The target is a MutT-like protein.

Target sequence: MLLYMSQPQEATSPPLHSVSVAGVVVREDGRLLAIRRADNGTWELPGGVLELDETPETGVAREVWEETGIRVEVDELTGVYKNTTRGIVALVFRCKPSGGVERTSSESTAVSWLTPDEVSERMAEVYAIRLLDALDGAGPHVRSHDGKHLIPAG

Starting binder sequence: MLRPKRWSDFTDAQKDAIADALLDPRRHPDYQAHKVAKALGMTLNEKYRFYPLMINLHAALRGLPSEFADDPDYQQDVRDFAAFLRRRAQ

The two are predicted to dock like this:
Amino acid sequence: MLLYMSQPQEATSPPLHSVSVAGVVVREDGRLLAIRRADNGTWELPGGVLELDETPETGVAREVWEETGIRVEVDELTGVYKNTTRGIVALVFRCKPSGGVERTSSESTAVSWLTPDEVSERMAEVYAIRLLDALDGAGPHVRSHDGKHLIPAG
Amino acid sequence: MLRPKRWSDFTDAQKDAIADALLDPRRHPDYQAHKVAKALGMTLNEKYRFYPLMINLHAALRGLPSEFADDPDYQQDVRDFAAFLRRRAQ
Repeated sequence: MLLYMSQPQEATSPPLHSVSVAGVVVREDGRLLAIRRADNGTWELPGGVLELDETPETGVAREVWEETGIRVEVDELTGVYKNTTRGIVALVFRCKPSGGVERTSSESTAVSWLTPDEVSERMAEVYAIRLLDALDGAGPHVRSHDGKHLIPAG
Repeated sequence: MLRPKRWSDFTDAQKDAIADALLDPRRHPDYQAHKVAKALGMTLNEKYRFYPLMINLHAALRGLPSEFADDPDYQQDVRDFAAFLRRRAQ
């Protein structure tokens, strides 16, 4: 099997990106909504792929509700984060909870409200920075990463 | 901890849907993985278990490097996927 690229005849396909959306849901006490993945135990913010016929705000609300059971008001864009290895552009919005009840499961996926210190402690820097960016009032931030490490702005 | 989904976990109809999604050159593989997971009605935990398989098979189909190249489960999934594609093409 070819390791990388075939040589195109006459044309190249346009490069492909996927857009994802995620919500930094800030509770009145300053805690942040997070999900612990059942498959590997890592902590993440709620989010996922933006569908072609959704607005970003609708997509954020949908993903947060589907993954956590929390309904939100979507406030503003607080950052754009590109994974250069996978071609993913993530749009991250600050949100406020407006209803719903955290999903619980005997299957060990956890929904929890973490302090900013717990976010810094438990999430990889590449992802934790997105929640912290939503709190600093200086946004929106634009950042890139390769899946593991932040890439300095250019 | 939930085990990753394997190619062999799917029915032939599900394998066809996965293969169609992976072969579509006009869509990003993460988008296609999302569409397949939605069509198959996967729970959040099932999606987490499923997405790595889609990423791995996409990389294999395109000859892209994989951090799992030495993983026997990855190697077996790739072999089984390739065999499935050959049968479809006949």

All structures and binding effects described here are predicted by computation, and none has been measured in a laboratory.

## Variant 1: M1F, N45L

The binder's N-terminal Met1 rests against target Asp39 and Asn40, while Asn45, in its third helix, hydrogen-bonds to target Thr109. Together, M1F and N45L are predicted to make the binder stickier toward the target.

Phe1 extends its reach to target Gly41, and Leu45 trades the hydrogen bond for packing against target Ala38, Asp39 and Ser108. Binder Leu2 also forms a backbone hydrogen bond with Asp39. Covering this target loop with nonpolar side chains probably outweighs the lost polar contact. This variant becomes the parent sequence, the best design so far and the basis for further mutations.

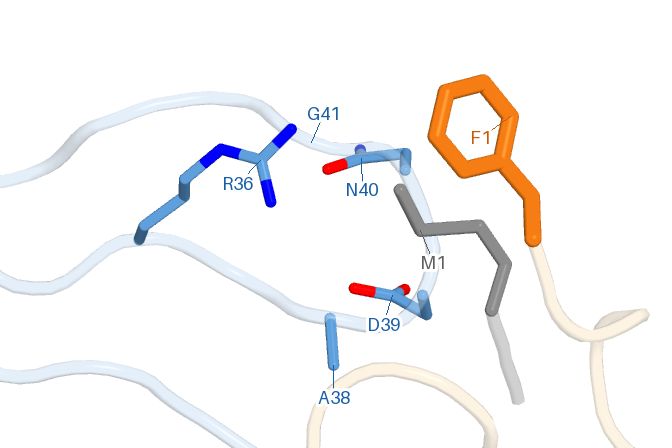
M1F beside target Asp39, Asn40 and Gly41, with the old side chain gray, the new one orange and target residues blue. Only one of the repeated predictions is pictured each time, with dashes for its possible hydrogen bonds; the text goes by what most predictions agree on, which may be fewer bonds.

## Variant 2: D30L, L44F, R49K, E67L

Binder Asp30 and Glu67 form salt bridges with target Arg86 and Lys148, respectively. Binder Leu44 lies against target Ile35 and Glu67, and binder Arg49 grazes target Asp39. In this variant, predicted recognition of the target is far poorer than in the parent sequence.

No reliable binding arrangement emerges, so new contacts cannot be read. Leucine cannot replace either salt bridge, but crowding by Phe44 could also contribute. The mutations are dropped.

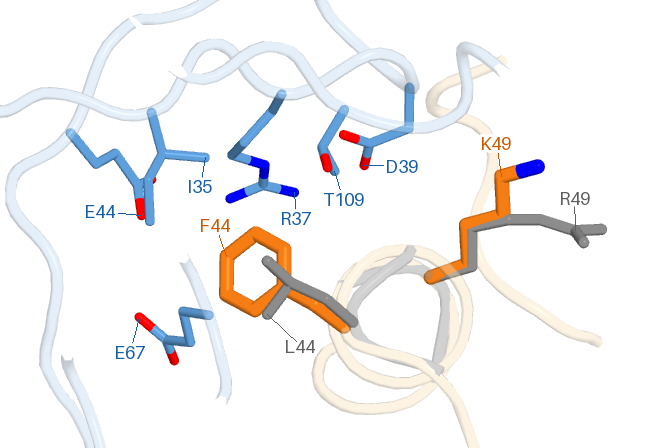
L44F and R49K, laid onto the parent's pose, near target Ile35, Asp39 and Glu67.

## Variant 3: F1H, R26W, D30Q, Y48D

Binder Phe1 covers target residues 39 to 41, Arg26 brushes target Leu16, Asp30 pairs with target Arg86, and Tyr48 leans on target Arg37. With all four altered, the binder's predicted grip is greatly loosened.

The complex has no dependable model. Asp48 might seem a natural partner for Arg37, but it gives up a broad ring and brings negative charge near target Asp39. That is one possible cause among several, and the parent sequence stands.

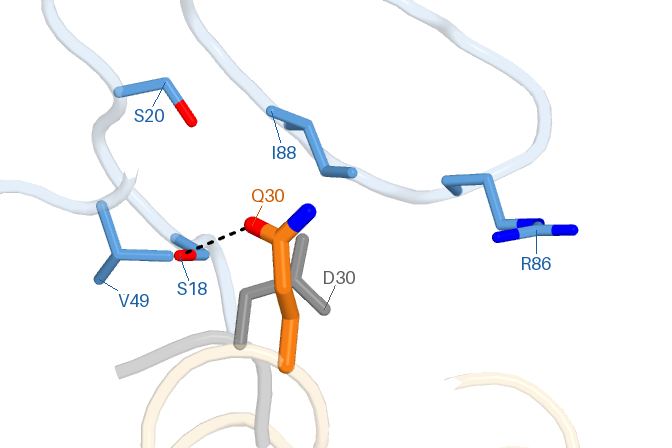
D30Q with target Ser18, Val49, Arg86 and Ile88.

## Variant 4: F1Y, L2N, Y31F, Y48F

Binder Phe1 and Leu2 hold the target's Asp39 loop. Tyr31, in the second helix, lies on target Val49, Glu51 and Leu52, and Tyr48 meets target Arg37. The short version for these mutations: likely much worse binding.

The binder shifts position. Tyr1 and Asn2 keep only faint contacts, the backbone hydrogen bond disappears, and Phe31 loses Glu51. Phe48 adds target Glu44 and binder Arg49 gains a salt bridge to Asp39, apparently too little to offset the detached N-terminus. Even conservative-looking swaps can move an interface, and these are discarded.

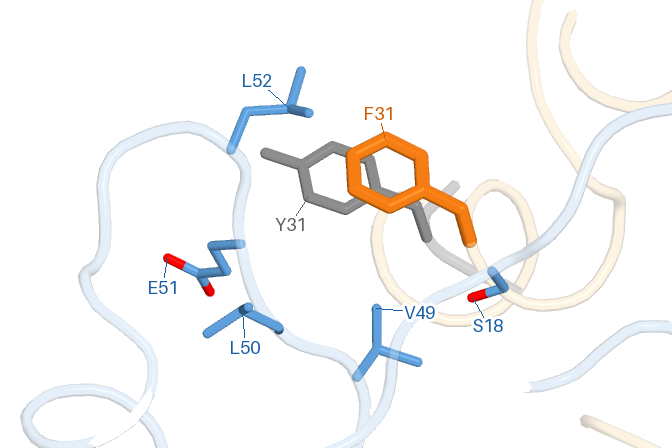
Y31F beside target Val49, Glu51 and Leu52.

## Variant 5: A17V, R27F, Y48W, I55R

Binder Ala17 has no lasting target contact, and Arg27 skims target Leu16 and Leu52. In the third helix, Tyr48 touches target Arg37 and Ile55 touches target Arg86. This combination likely favors complex formation.

Trp48 spans target Ile35, Arg37 and Thr109, and its larger ring plausibly buries more surface. Val17 and Phe27 add little direct contact. Arg55 lies against Arg86 despite their like charges, while binder Asp30 loses its salt bridge to that residue. The tryptophan is an attractive explanation, but it is not tested alone. All four mutations enter the parent sequence.

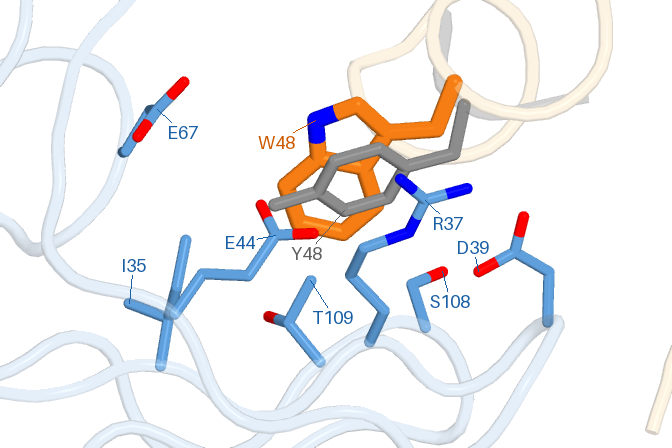
Y48W among target Ile35, Arg37 and Thr109.

## Variant 6: K5L, K35Q, F68D, V78T

Binder Lys5 and Phe68 sit in loops, and Lys35 and Val78 in helices. None touches the target consistently. Mutating them renders the binder stickier in the prediction.

The new side chains also stay clear of the target, so their contacts do not explain the gain. Binder Glu67, next to the new Asp68, does acquire a salt bridge with target Arg86, which suggests an indirect effect on that loop. All four are carried forward.

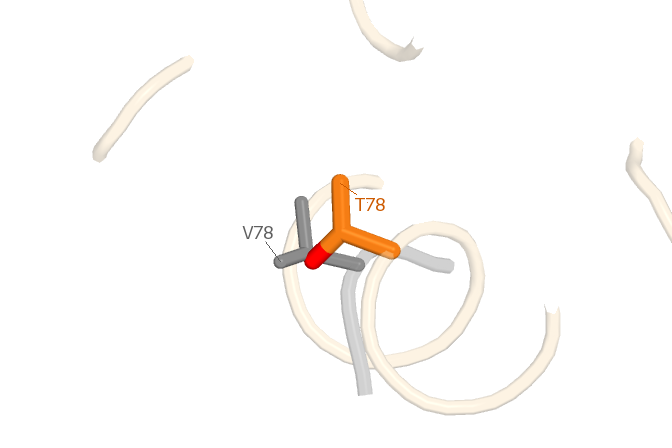
V78T, with no target residue close enough to be drawn.

## Variant 7: L2R, H34I, L45F, Y51W

Binder Leu2 sits on target Asp39, and Leu45 on target Ala38, Asp39 and Glu107. Binder His34 hydrogen-bonds to target Glu51 and, like binder Tyr51, touches target Val49. Computed recognition of the target falls far below that of the parent sequence.

No convincing pose is found. Isoleucine cannot make the histidine's hydrogen bond, and the bulkier residues at 45 and 51 may not fit. The parent sequence is retained.

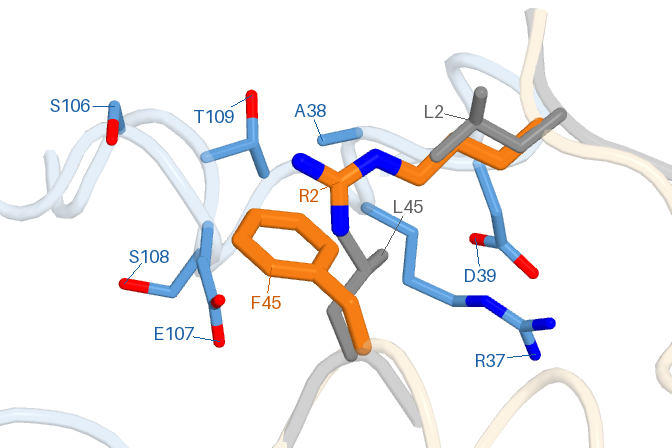
L45F and L2R, laid onto the parent's pose, near target Ala38, Asp39 and Glu107.

## Variant 8: L2K, H28L, L45R, K47Y

Binder Leu2 and Leu45 flank target Asp39, and Lys47 just reaches target Glu63. Binder His28 nestles against target Leu16, His17 and Ser18 and hydrogen-bonds to the backbone of target Arg86. These mutations are expected to loosen the grip severely.

The binder's placement becomes uncertain. Leu28 has no polar group to offer the target backbone, and positive charges near Asp39 do not rescue the variant, perhaps because that site rewards close packing more. Nothing is kept.

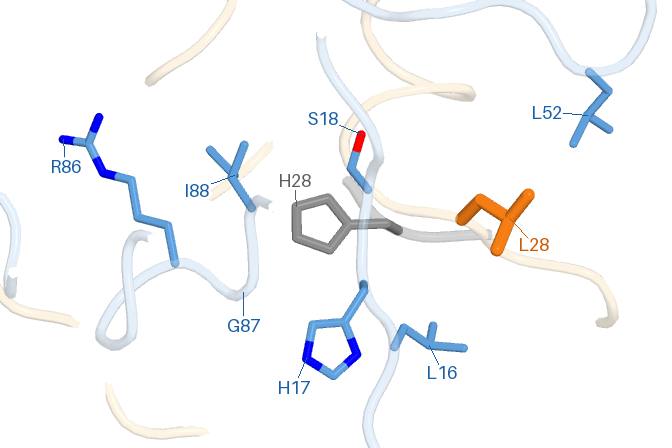
H28L, laid onto the parent's pose, beside target Leu16, His17, Ser18 and Arg86.

## Variant 9: F1Q, L45N

Binder Phe1 and Leu45 together cover target residues 38 to 41, with Leu45 also touching target Glu107. In short, these two mutations likely mean worse binding.

Asn45 recovers its original hydrogen bond to target Thr109, but Gln1 only skims the loop, and binder Leu2 loses its backbone bond to Asp39. This mirrors variant 1 and suggests that the pair of nonpolar residues helps seat the N-terminus. Phe1 and Leu45 stay.

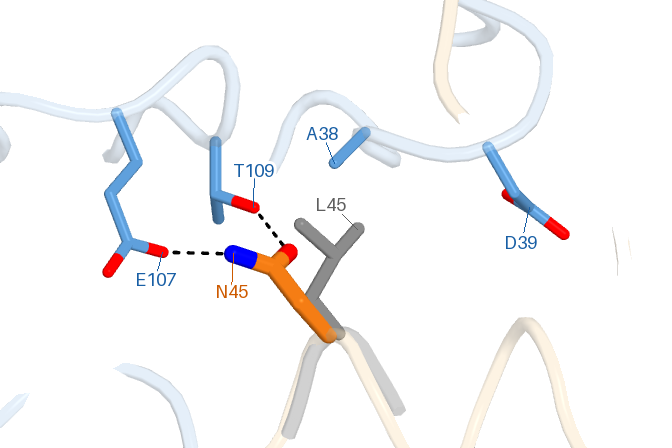
L45N with target Ala38, Asp39, Glu107 and Thr109.

## Variant 10: L2H, H28S, K38I, W48Q

Binder Leu2 meets target Asp39, and His28 bonds to the backbone of target Arg86. Binder Lys38 forms a salt bridge with target Glu51, and Trp48 covers target Ile35 and Arg37. This set likely disfavors complex formation strongly.

No trustworthy complex results. Serine and glutamine offer less surface than the rings they replace, and isoleucine cannot pair with Glu51, so several footholds probably weaken at once. The variant is set aside.

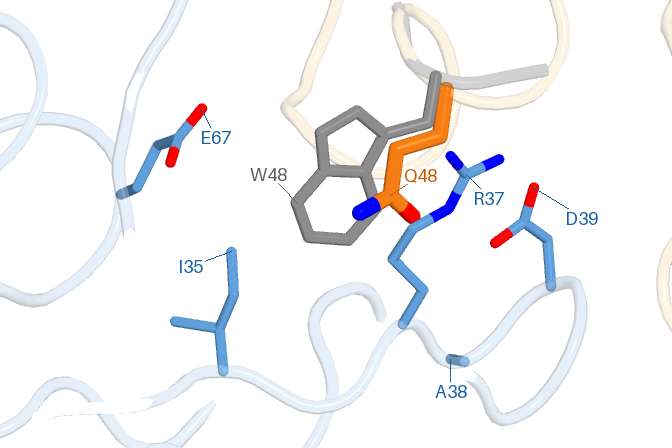
W48Q, laid onto the parent's pose, near target Ile35 and Arg37.

## Variant 11: D30W, L44F

Binder Asp30 now only brushes target Ser18, Val49 and Ile88, while Leu44 rests on target Glu67. D30W and L44F are predicted to leave the binder far less sticky.

There is no credible pose to inspect. Both mutations add bulk, so crowding is a reasonable guess, since light contact need not mean spare room. L44F also appears in variant 2, but is never tested alone. The parent sequence is unchanged.

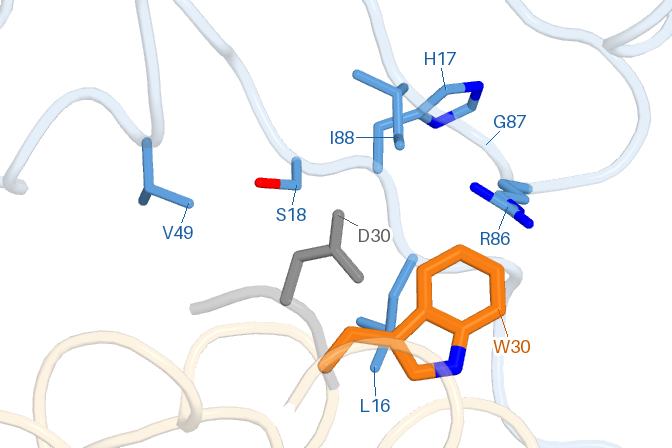
D30W, laid onto the parent's pose, among target Ser18, Val49, Arg86 and Ile88.

## Variant 12: P25L, H28Y, Y31E, W48Q

Binder Pro25 lightly touches target Glu10 and Leu16, and His28 fits against target residues 16 to 18. Binder Tyr31 covers target Val49 and Leu52, and Trp48 covers target Ile35 and Arg37. Modelled recognition is much poorer than in the parent sequence.

The binder finds no well-defined position. Glu31 would put a charge on a hydrophobic patch beside the acidic target Glu51, and Tyr28 may be too long for the histidine's site. None is adopted.

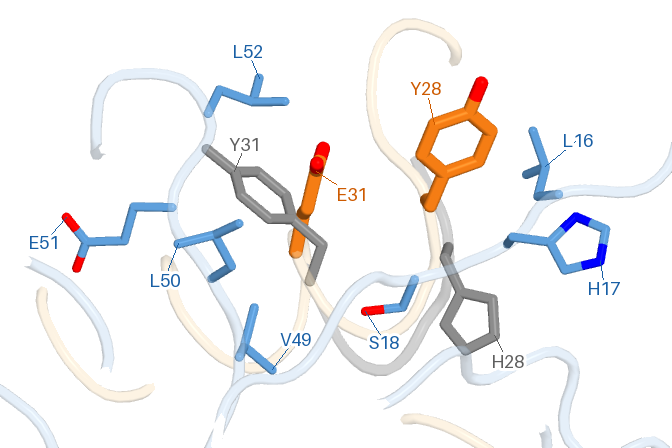
H28Y and Y31E, laid onto the parent's pose, near target Leu16, Ser18, Val49 and Leu52.

## Variant 13: L2H, D30I, H34R, L44H

Binder Leu2 and Leu44 contact target Asp39 and Glu67, respectively. Binder Asp30 grazes target Val49, which His34 also touches while hydrogen-bonding to target Glu51. Altering them loosens the predicted grip sharply.

The modelled arrangement is unreliable. Arginine could in principle pair with Glu51, but may not reproduce the compact fit of a histidine ring. The other mutations are equally plausible causes, and all are dropped.

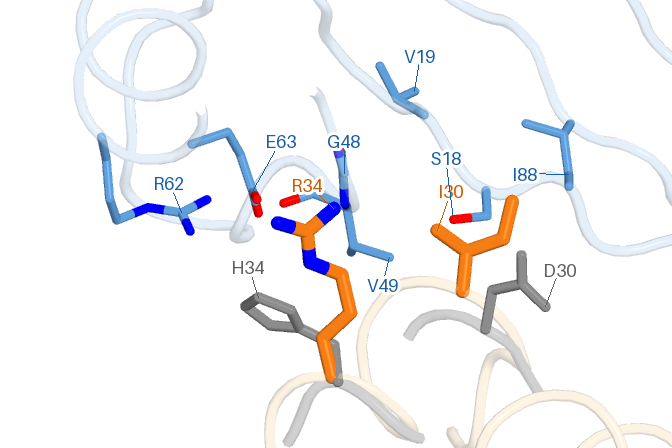
H34R and D30I, laid onto the parent's pose, near target Ser18, Val49 and Ile88.

## Variant 14: F1M, Q35R, L45N, W48Y

Binder Phe1 and Leu45 lie on the target's Asp39 loop, Trp48 lies on target Ile35 and Arg37, and Gln35 has no regular partner. The short version here: likely far worse binding.

Met1 holds only target Asn40, and Tyr48 loses Ile35. Asn45 bonds to target Thr109 and Arg35 skims target Glu51, but binder Glu67 gives up its salt bridge with target Arg86. Restoring three starting residues seems to thin the packing around the loop, and the parent sequence stands.

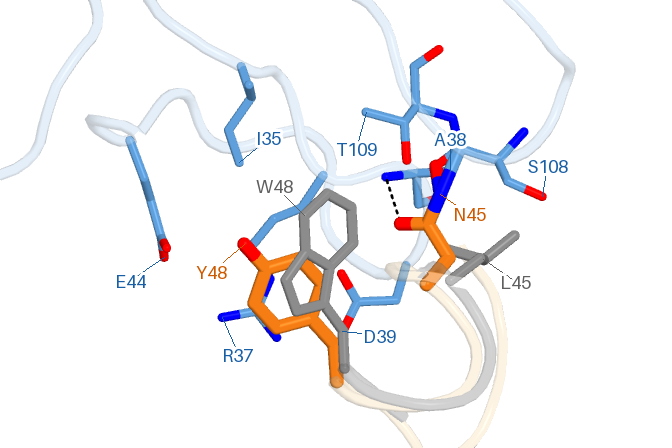
W48Y and L45N with target Ile35, Arg37, Ala38 and Thr109.

## Variant 15: W48Y, R55I

Binder Trp48 touches target Ile35 and Arg37, and Arg55 sits against the like-charged target Arg86. Returning both to their starting residues likely disfavors complex formation.

Tyr48 keeps only Arg37, and Ile55 scarcely reaches Arg86. Binder Asp30 regains its salt bridge to Arg86, but binder Glu67 loses its own, and binder Tyr51 leaves target Val49. Trp48 and Arg55 therefore appear useful as a pair, though their shares cannot be separated. Both are retained.

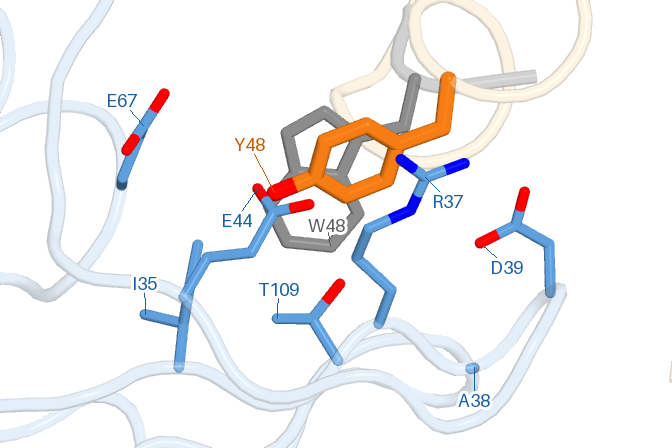
W48Y beside target Ile35, Arg37 and Asp39.

## What this target wants from a binder

The best design is variant 6, which includes the mutations of variants 1 and 5. It has a confidently modelled interface and is predicted to bind far better than the starting design.

Final binder sequence: FLRPLRWSDFTDAQKDVIADALLDPRFHPDYQAHQVAKALGMTLLEKWRFYPLMRNLHAALRGLPSEDADDPDYQQDTRDFAAFLRRRAQ

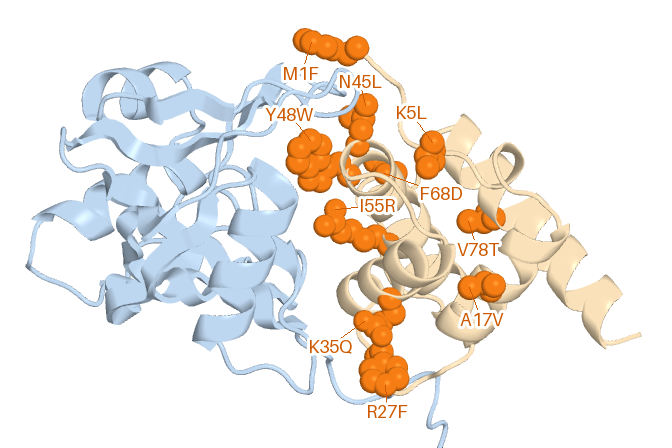
The final complex, with the target pale blue, the binder pale orange and side chains that differ from the start as orange spheres.

Around the target's Asp39 loop, the predictions favor nonpolar packing: binder Phe1 and Leu45, with Leu2 supplying a backbone hydrogen bond. Next to these, they favor a large aromatic residue at 48, with tryptophan covering target Ile35 and Arg37, and they retain Leu44 against target Glu67.

At target Val49 and Leu52, the favored design presents the aromatic rings of binder Phe27, Tyr31 and Tyr51. Its polar residues have specific partners: His34 and Lys38 engage target Glu51, His28 bonds to the backbone of target Arg86, and binder Glu67 pairs with that arginine's side chain, beside binder Arg55.

The predictions argue against polar replacements at binder positions 1, 2 and 45, smaller residues at 48, added bulk at 30 and 44, and loss of either His28 or His34. Because the mutations come in groups, these warnings apply most firmly to the combinations tested.